Student: The target is an LTXXQ motif family protein from Hymenobacter: MKKVFGVLIAGSISLLSLSAHAQQSSDKLRAEAMEATRHLASRIALDDARSVQVRRLTYDKLVQESQINTMYGDDPAMRQNKMRVLDEDYTEKLKAVLTEAQFKRYLASTASAPQPSTAGAVPAKAAGH

The starting design is a 63-residue minibinder: SDDEISQLEIISEAIANLIIRLDRIIEKGGVSPEAREEIEKIIKELKKLFKMLLKVLDEMENQ

Here is the predicted structure of the unmutated complex.
């Protein structure tokens, strides 16, 4: 399995120096959203209109992930809970935008992603402890 | 300029949203055959404008 799916999330999480006023961080998140959307489009066969909407949704998620990391840097349990809620919100918004076939392919692609090593629970719940 | 690109991106997002919403209205059914035909014509026109806008955005970003 290629590690392409990690691009959608990992890039924004790695950036610890979130300068409060840096416009260049916003440009980086826009570039990451474009790249992530391009990869997703090839995997789930996005049309042009849906690709534009997915890029906006993905950018908004990356911004919120950056904010969660800034606000809860010292509270890993709360950070992981907030990330789980954000992922759920993102999935619901994708469902509203994607066709049924595209959403099914999206779910299949996320189900094949490596999960955290915590056993027996959804990763966000287990990581929240 | 970055401001012009941002304005065109907002417009492209709005047009994309309209196309998707009209697609869903047809998918759900419940419209007369005449209304479906008119909605399909509107979608075709929106897709033409959308394609032109995306081409303009692509050219502006690659200069």

Every structure and every effect on binding here comes from computation, not experiment.

Binder residue A16, in helix 1, rests against target A49, V52 and Q53. Is A16L likely to gain or lose affinity?

Tutor: Likely to lose a great deal. The mutant has no reliable placement on the target. Alanine probably sits where the helices approach too closely to admit leucine.

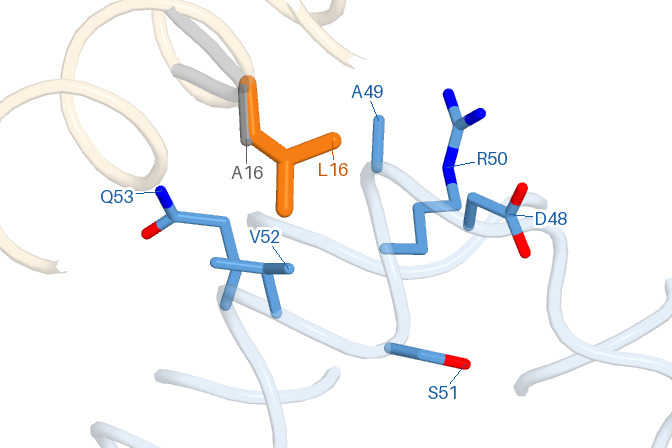
A16L is overlaid on the earlier pose near target A49, V52 and Q53, with the old side chain gray, the new one orange and the target's residues blue. Throughout, dashed lines are the polar contacts of just the one model drawn; the text goes by what most predictions agree on, which may be fewer bonds.

Student: Binder E9 has no steady partner, E13 lies against target V52 and R56 with a backbone hydrogen bond to Q53, and binder I19 meets target A49. Do E9W, E13V and I19T together leave predicted binding unchanged?

Tutor: No, it drops sharply, and the pose becomes uncertain. Valine and threonine are poor helix formers and shorten two contacting side chains, but no single replacement can be blamed.

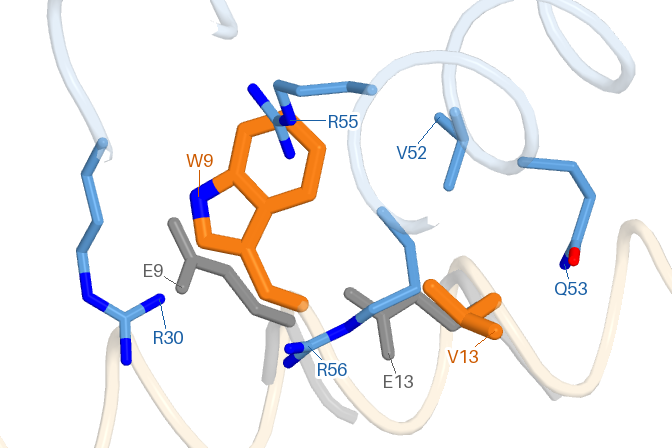
E13V and E9W are overlaid on the earlier pose near target R30, V52 and R56.

Student: F50, in binder helix 2, covers target D48, A49 and V52. Would you expect F50K to loosen the hold?

Tutor: Yes, the predicted hold loosens greatly, with no dependable pose. Lysine could in principle pair with target D48, but this patch seems to need nonpolar cover.

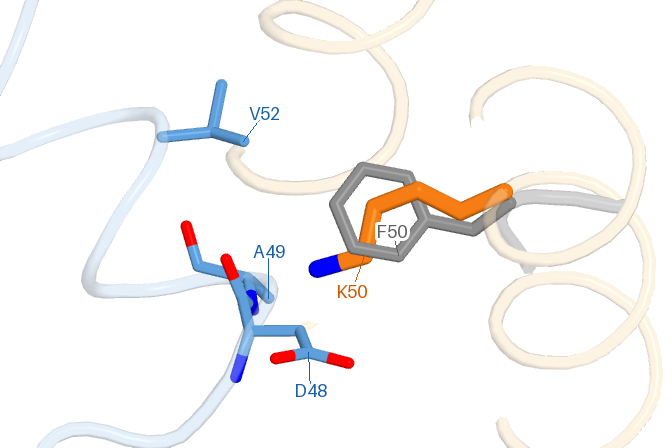
F50K is overlaid on the earlier pose beside target D48, A49 and V52.

Student: Binder I20 nestles among target A49, R50, Q53 and V97. Is I20T predicted to bind more poorly than the best design so far?

Tutor: Yes, much more poorly in the model. Threonine keeps target A49 and R50 and hydrogen-bonds to Q53, but loses V97, while binder E13 loses its links to V52 and Q53. The new bond apparently cannot make up for lost hydrophobic packing.

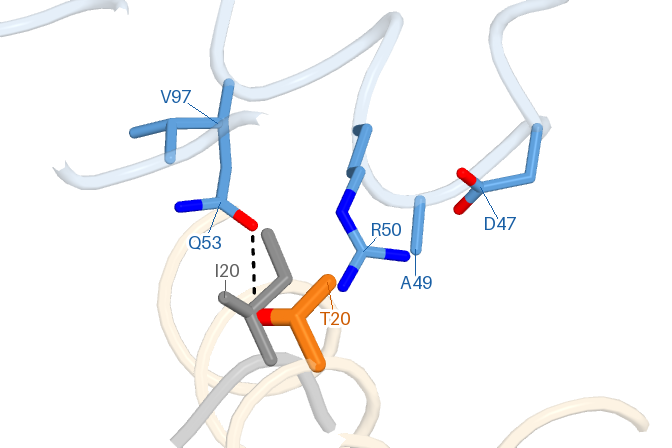
I20T is shown among target A49, R50, Q53 and V97.

Student: Binder R24 hydrogen-bonds to the backbone of target K95, A96 and L98. Is R24Q likely to gain or lose affinity?

Tutor: Likely to gain, so this becomes the best design so far. Glutamine keeps only the bond to target A96, so the contacts do not explain the gain. Perhaps a shorter, neutral side chain costs less to hold in place.

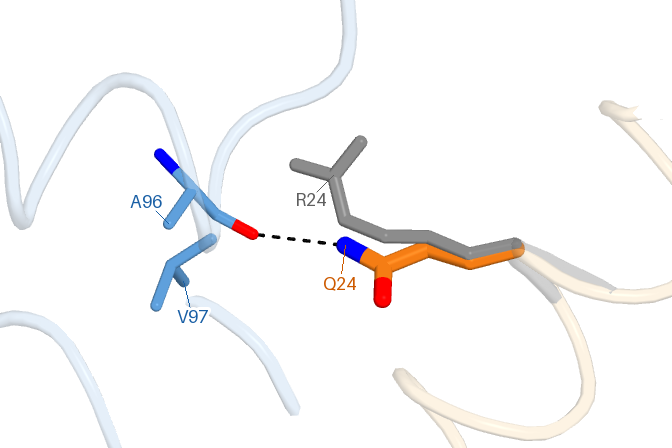
R24Q is shown by target A96 and V97, with the old binder overlaid on the new pose.

Student: Binder E4, early in helix 1, makes no lasting target contact. Does E4Y leave predicted binding unchanged?

Tutor: Yes, essentially. Tyrosine finds no steady partner either, and the replacement is not kept.

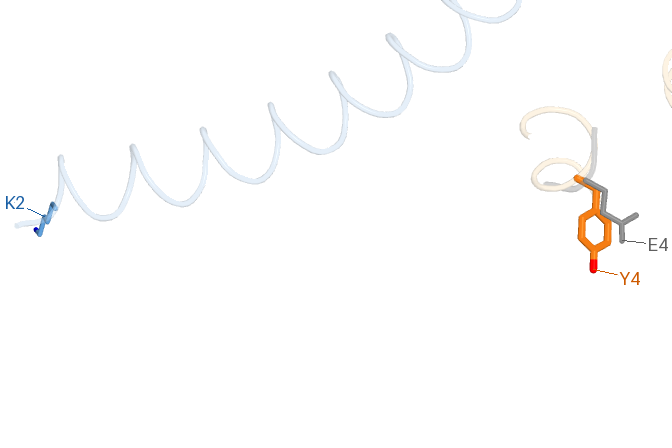
E4Y is shown with the target's K2.

Student: Binder D2 and E9 have no steady partners, and N17 only grazes target Q53. Would you expect D2K, E9I and N17L together to loosen the hold?

Tutor: No, the modelled hold tightens, and all three carry forward. L17 packs against target Q53, K2 brushes target Q23, and I9 stays unengaged. Binder I20 picks up target V97, while A16 lets go of Q53. Leucine's fuller packing is a plausible cause, though it is not tested alone.

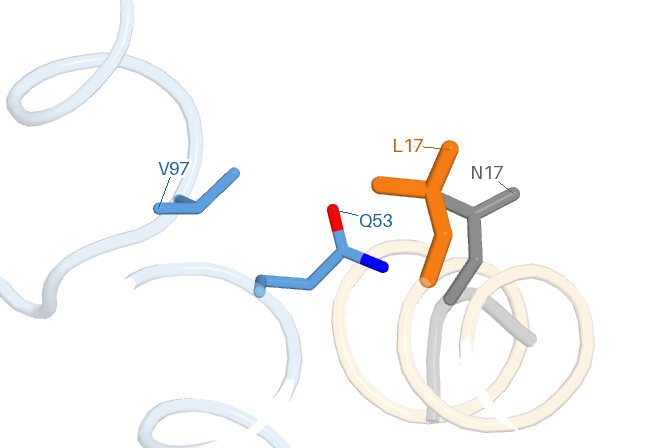
N17L is shown beside target Q53 and V97.

Student: Binder I20 now touches target A49, R50, Q53 and V97. Is the I20A mutant predicted to be a poorer binder?

Tutor: Yes, far poorer, with no convincing complex predicted. Alanine is probably too small to bridge those residues.

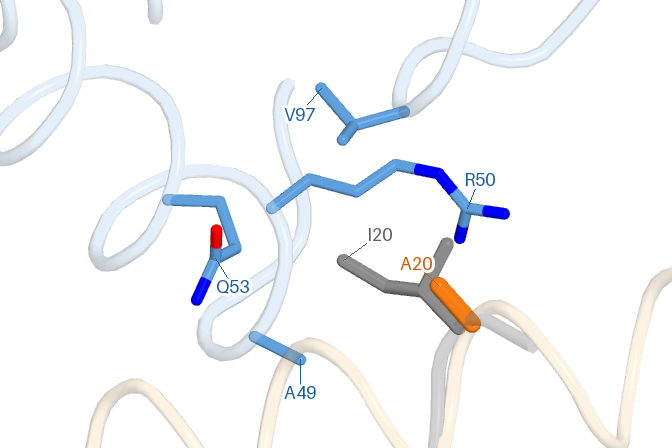
I20A is overlaid on the earlier pose among target A49, R50, Q53 and V97.

Student: Binder S12 skims target V52, A16 sits against target A49 and V52, and I20 fills its usual site. Is a mutant with S12Q, A16T and I20K likely to gain or lose affinity?

Tutor: Likely to lose heavily, and it has no settled pose. Threonine may crowd position 16 and lysine may bury a charge near target R50, but their effects cannot be separated.

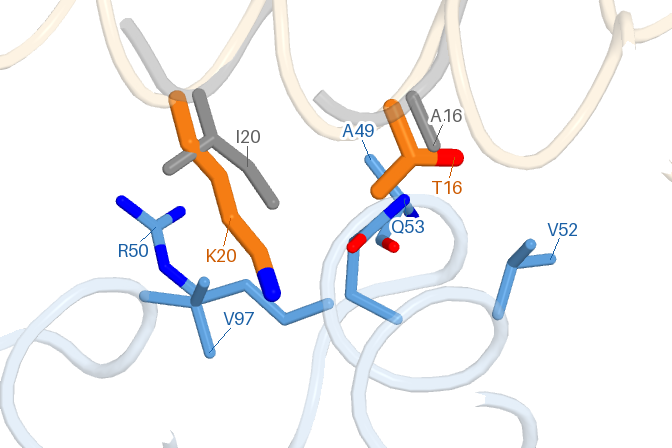
I20K and A16T are overlaid on the earlier pose near target A49, R50, V52 and V97.

Student: Binder S6, in helix 1, has no stable target contact. Does S6L leave computed binding unchanged?

Tutor: Yes, it is about the same, so serine stays. Leucine seems to have no target surface within reach.

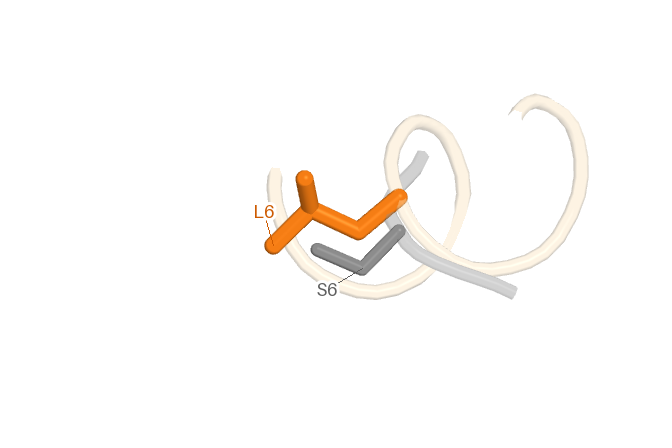
S6L is shown with no target residue near enough to draw.

Student: Binder E13 leans on target V52 and R56 and has its backbone hydrogen bond to Q53. Would you expect E13Y to loosen the hold?

Tutor: Yes, the predicted hold is far looser. Tyrosine keeps the same partners, but the pose shifts. The ring may fit awkwardly, and it removes a negative charge near target R56.

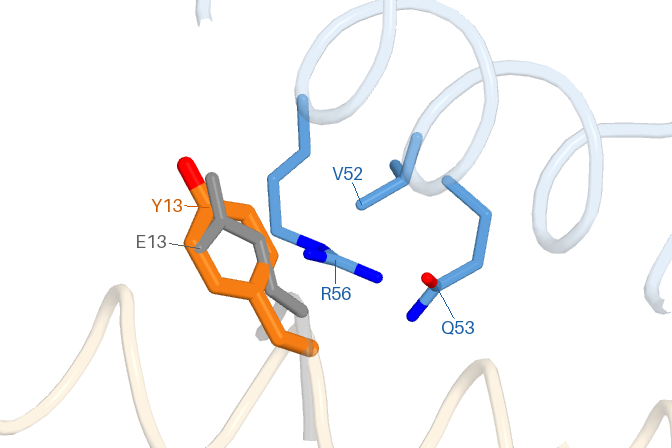
E13Y is shown against target V52, Q53 and R56.

Student: Back at binder I20, among target A49, R50, Q53 and V97, is I20W predicted to bind more poorly than the best design so far?

Tutor: Yes, the predicted loss is large, and no trustworthy pose emerges. Tryptophan probably overfills a site that alanine underfills.

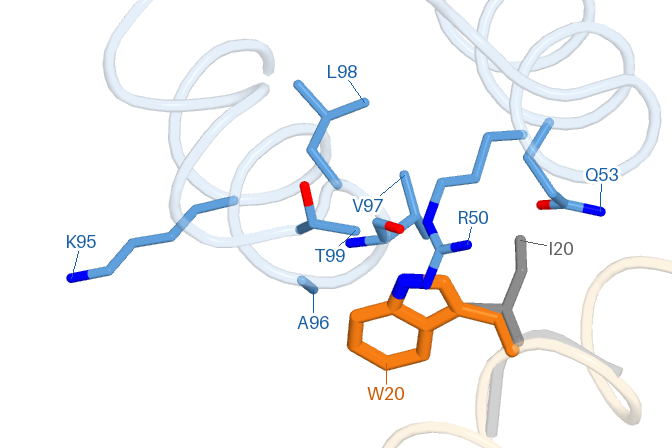
I20W is overlaid on the earlier pose near target R50, Q53, A96 and V97.

Student: Binder E13 contacts target V52, Q53 and R56, while binder R21 and L54 lightly touch target A96 and V52, respectively. Are E13D, R21M and L54I together likely to gain or lose affinity?

Tutor: Likely to lose a lot, leaving the placement unclear. Aspartate keeps the charge but has less reach and suits helices less well, although either other replacement could also be responsible.

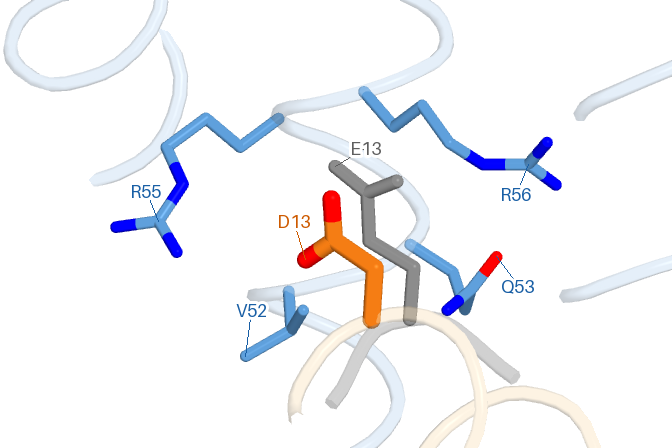
E13D is shown near target V52, Q53, R55 and R56.

Student: Binder D23 just reaches target R50, Q24 bonds to the backbone of target A96, and F50 covers target D48, A49 and V52. Do D23N, Q24R and F50K leave predicted binding unchanged?

Tutor: No, it falls steeply, without a credible pose. F50K was very damaging alone and may suffice here, while Q24R also undoes an earlier gain.

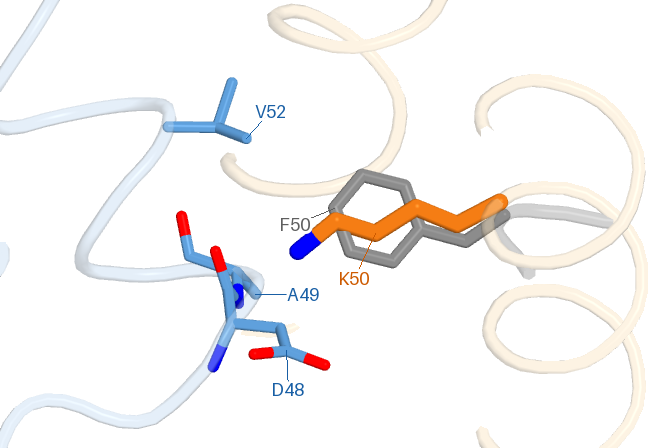
F50K is overlaid on the earlier pose by target D48, A49 and V52.

Student: Given binder Q24's hydrogen bond to the backbone of target A96, would you expect Q24E to loosen the hold?

Tutor: Yes, it loosens in the prediction. Glutamate only grazes target A96. It matches glutamine in size but cannot donate a hydrogen bond to a backbone carbonyl, which likely explains the loss.

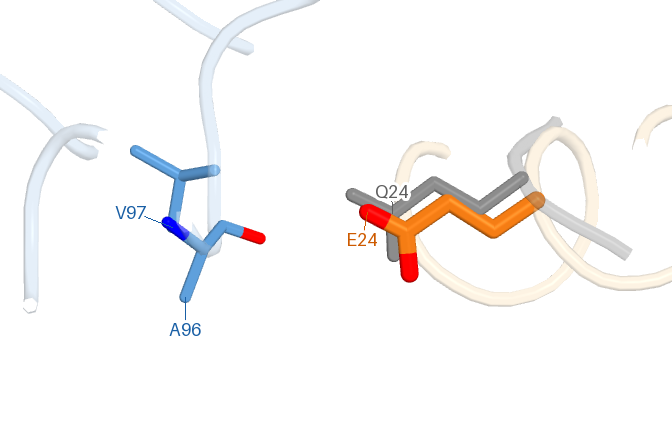
Q24E is shown beside target A96 and V97.

Student: Binder F50 still lies over target D48, A49 and V52. Is the F50L mutant predicted to be a poorer binder?

Tutor: No, it is predicted to bind better and becomes the best design so far. Leucine retains target D48 and A49, and binder L54 now settles against target V52. The smaller hydrophobic side chain may let helix 2 seat more snugly.

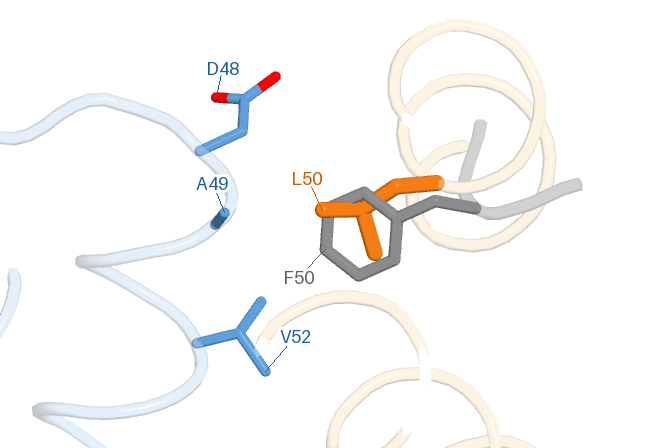
F50L is shown against target D48, A49 and V52.

Student: Binder K2 now forms a salt bridge with target D27, A16 meets target A49 and V52, and I19 also rests on A49. Are K2Y, A16F and I19V together likely to gain or lose affinity?

Tutor: Likely to lose severely, with no reliable pose. Crowding at position 16 would echo A16L, though giving up the salt bridge and shortening I19 may contribute.

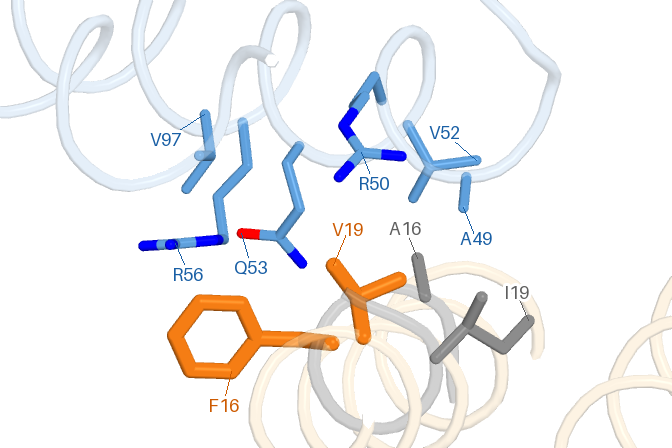
A16F and I19V are overlaid on the earlier pose near target A49, R50, V52 and Q53.

Student: Binder E13 still adjoins target V52 and R56, with the backbone bond to Q53. Does E13M leave modelled binding unchanged?

Tutor: No, it goes down, although methionine preserves those contacts. As with tyrosine, lost attraction to target R56 is a possible reason, and a flexible chain may explain the milder penalty.

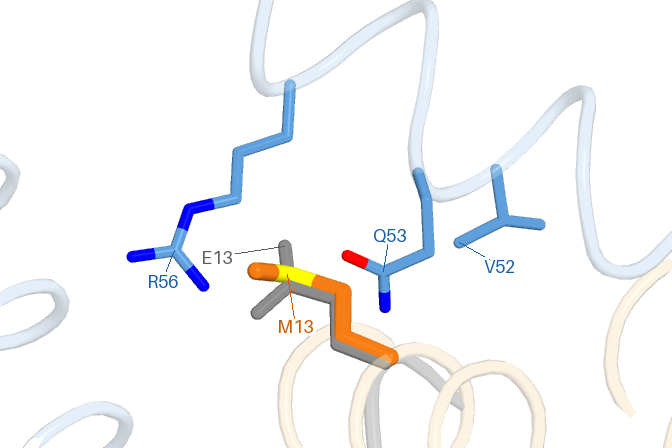
E13M is shown by target V52, Q53 and R56, with the old binder overlaid on the new pose.

Student: Binder L17 presses on target Q53, I20 on target A49, R50, Q53 and V97, and Q24 bonds to target A96. Are L17N, I20L and Q24R together predicted to make a poorer binder?

Tutor: No, a roughly equivalent one by prediction, and it is not adopted. N17 only brushes target Q53, L20 misses V97, and R24 has no steady partner. Binder E13, R21 and D23 also lose polar links to target Q53, A96 and R50. New contacts may compensate: binder K2 and I9 pack against target D27 and R30, and binder S12 hydrogen-bonds to target R55.

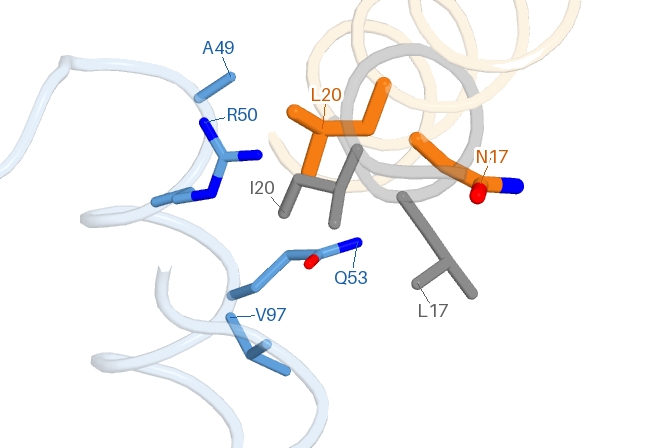
I20L and L17N are shown near target A49, R50, Q53 and V97.

Student: Which design is best overall?

Tutor: The one carrying D2K, E9I, N17L, R24Q and F50L. It is predicted to bind far better than the start, with a confidently modelled interface. Its sequence is: SKDEISQLIIISEAIALLIIRLDQIIEKGGVSPEAREEIEKIIKELKKLLKMLLKVLDEMENQ

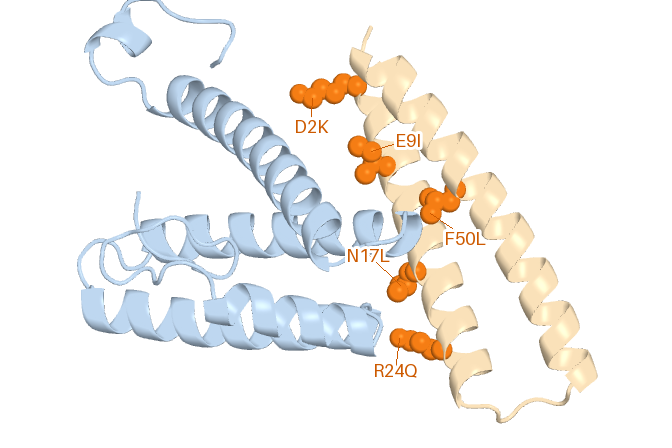
The whole final complex shows the target in pale blue and the binder in pale orange, with side chains changed from the start as orange spheres.

Student: What does this target want from a binder?

Tutor: The predictions favor closely fitted hydrophobic packing around target A49, V52, Q53 and V97. On binder helix 1, that means a small alanine at 16 and a medium aliphatic residue at 20, flanked by L17 and I19, whose separate worth is untested. On helix 2, leucine is preferred to phenylalanine at 50, with L54 covering target D48 and V52.

Around that core, they favor glutamate at 13 near target R56 and glutamine at 24 to bond with the backbone of target A96. Binder R21 bonds there too, and binder K2 and D23 form salt bridges with target D27 and R50, though none of these three is tested alone.

They disfavor bulk at 16, tiny, polar or very large residues at 20, tyrosine or methionine at 13, glutamate at 24 and lysine at 50. Adding tyrosine at 4 or leucine at 6, away from the core, brings no predicted benefit.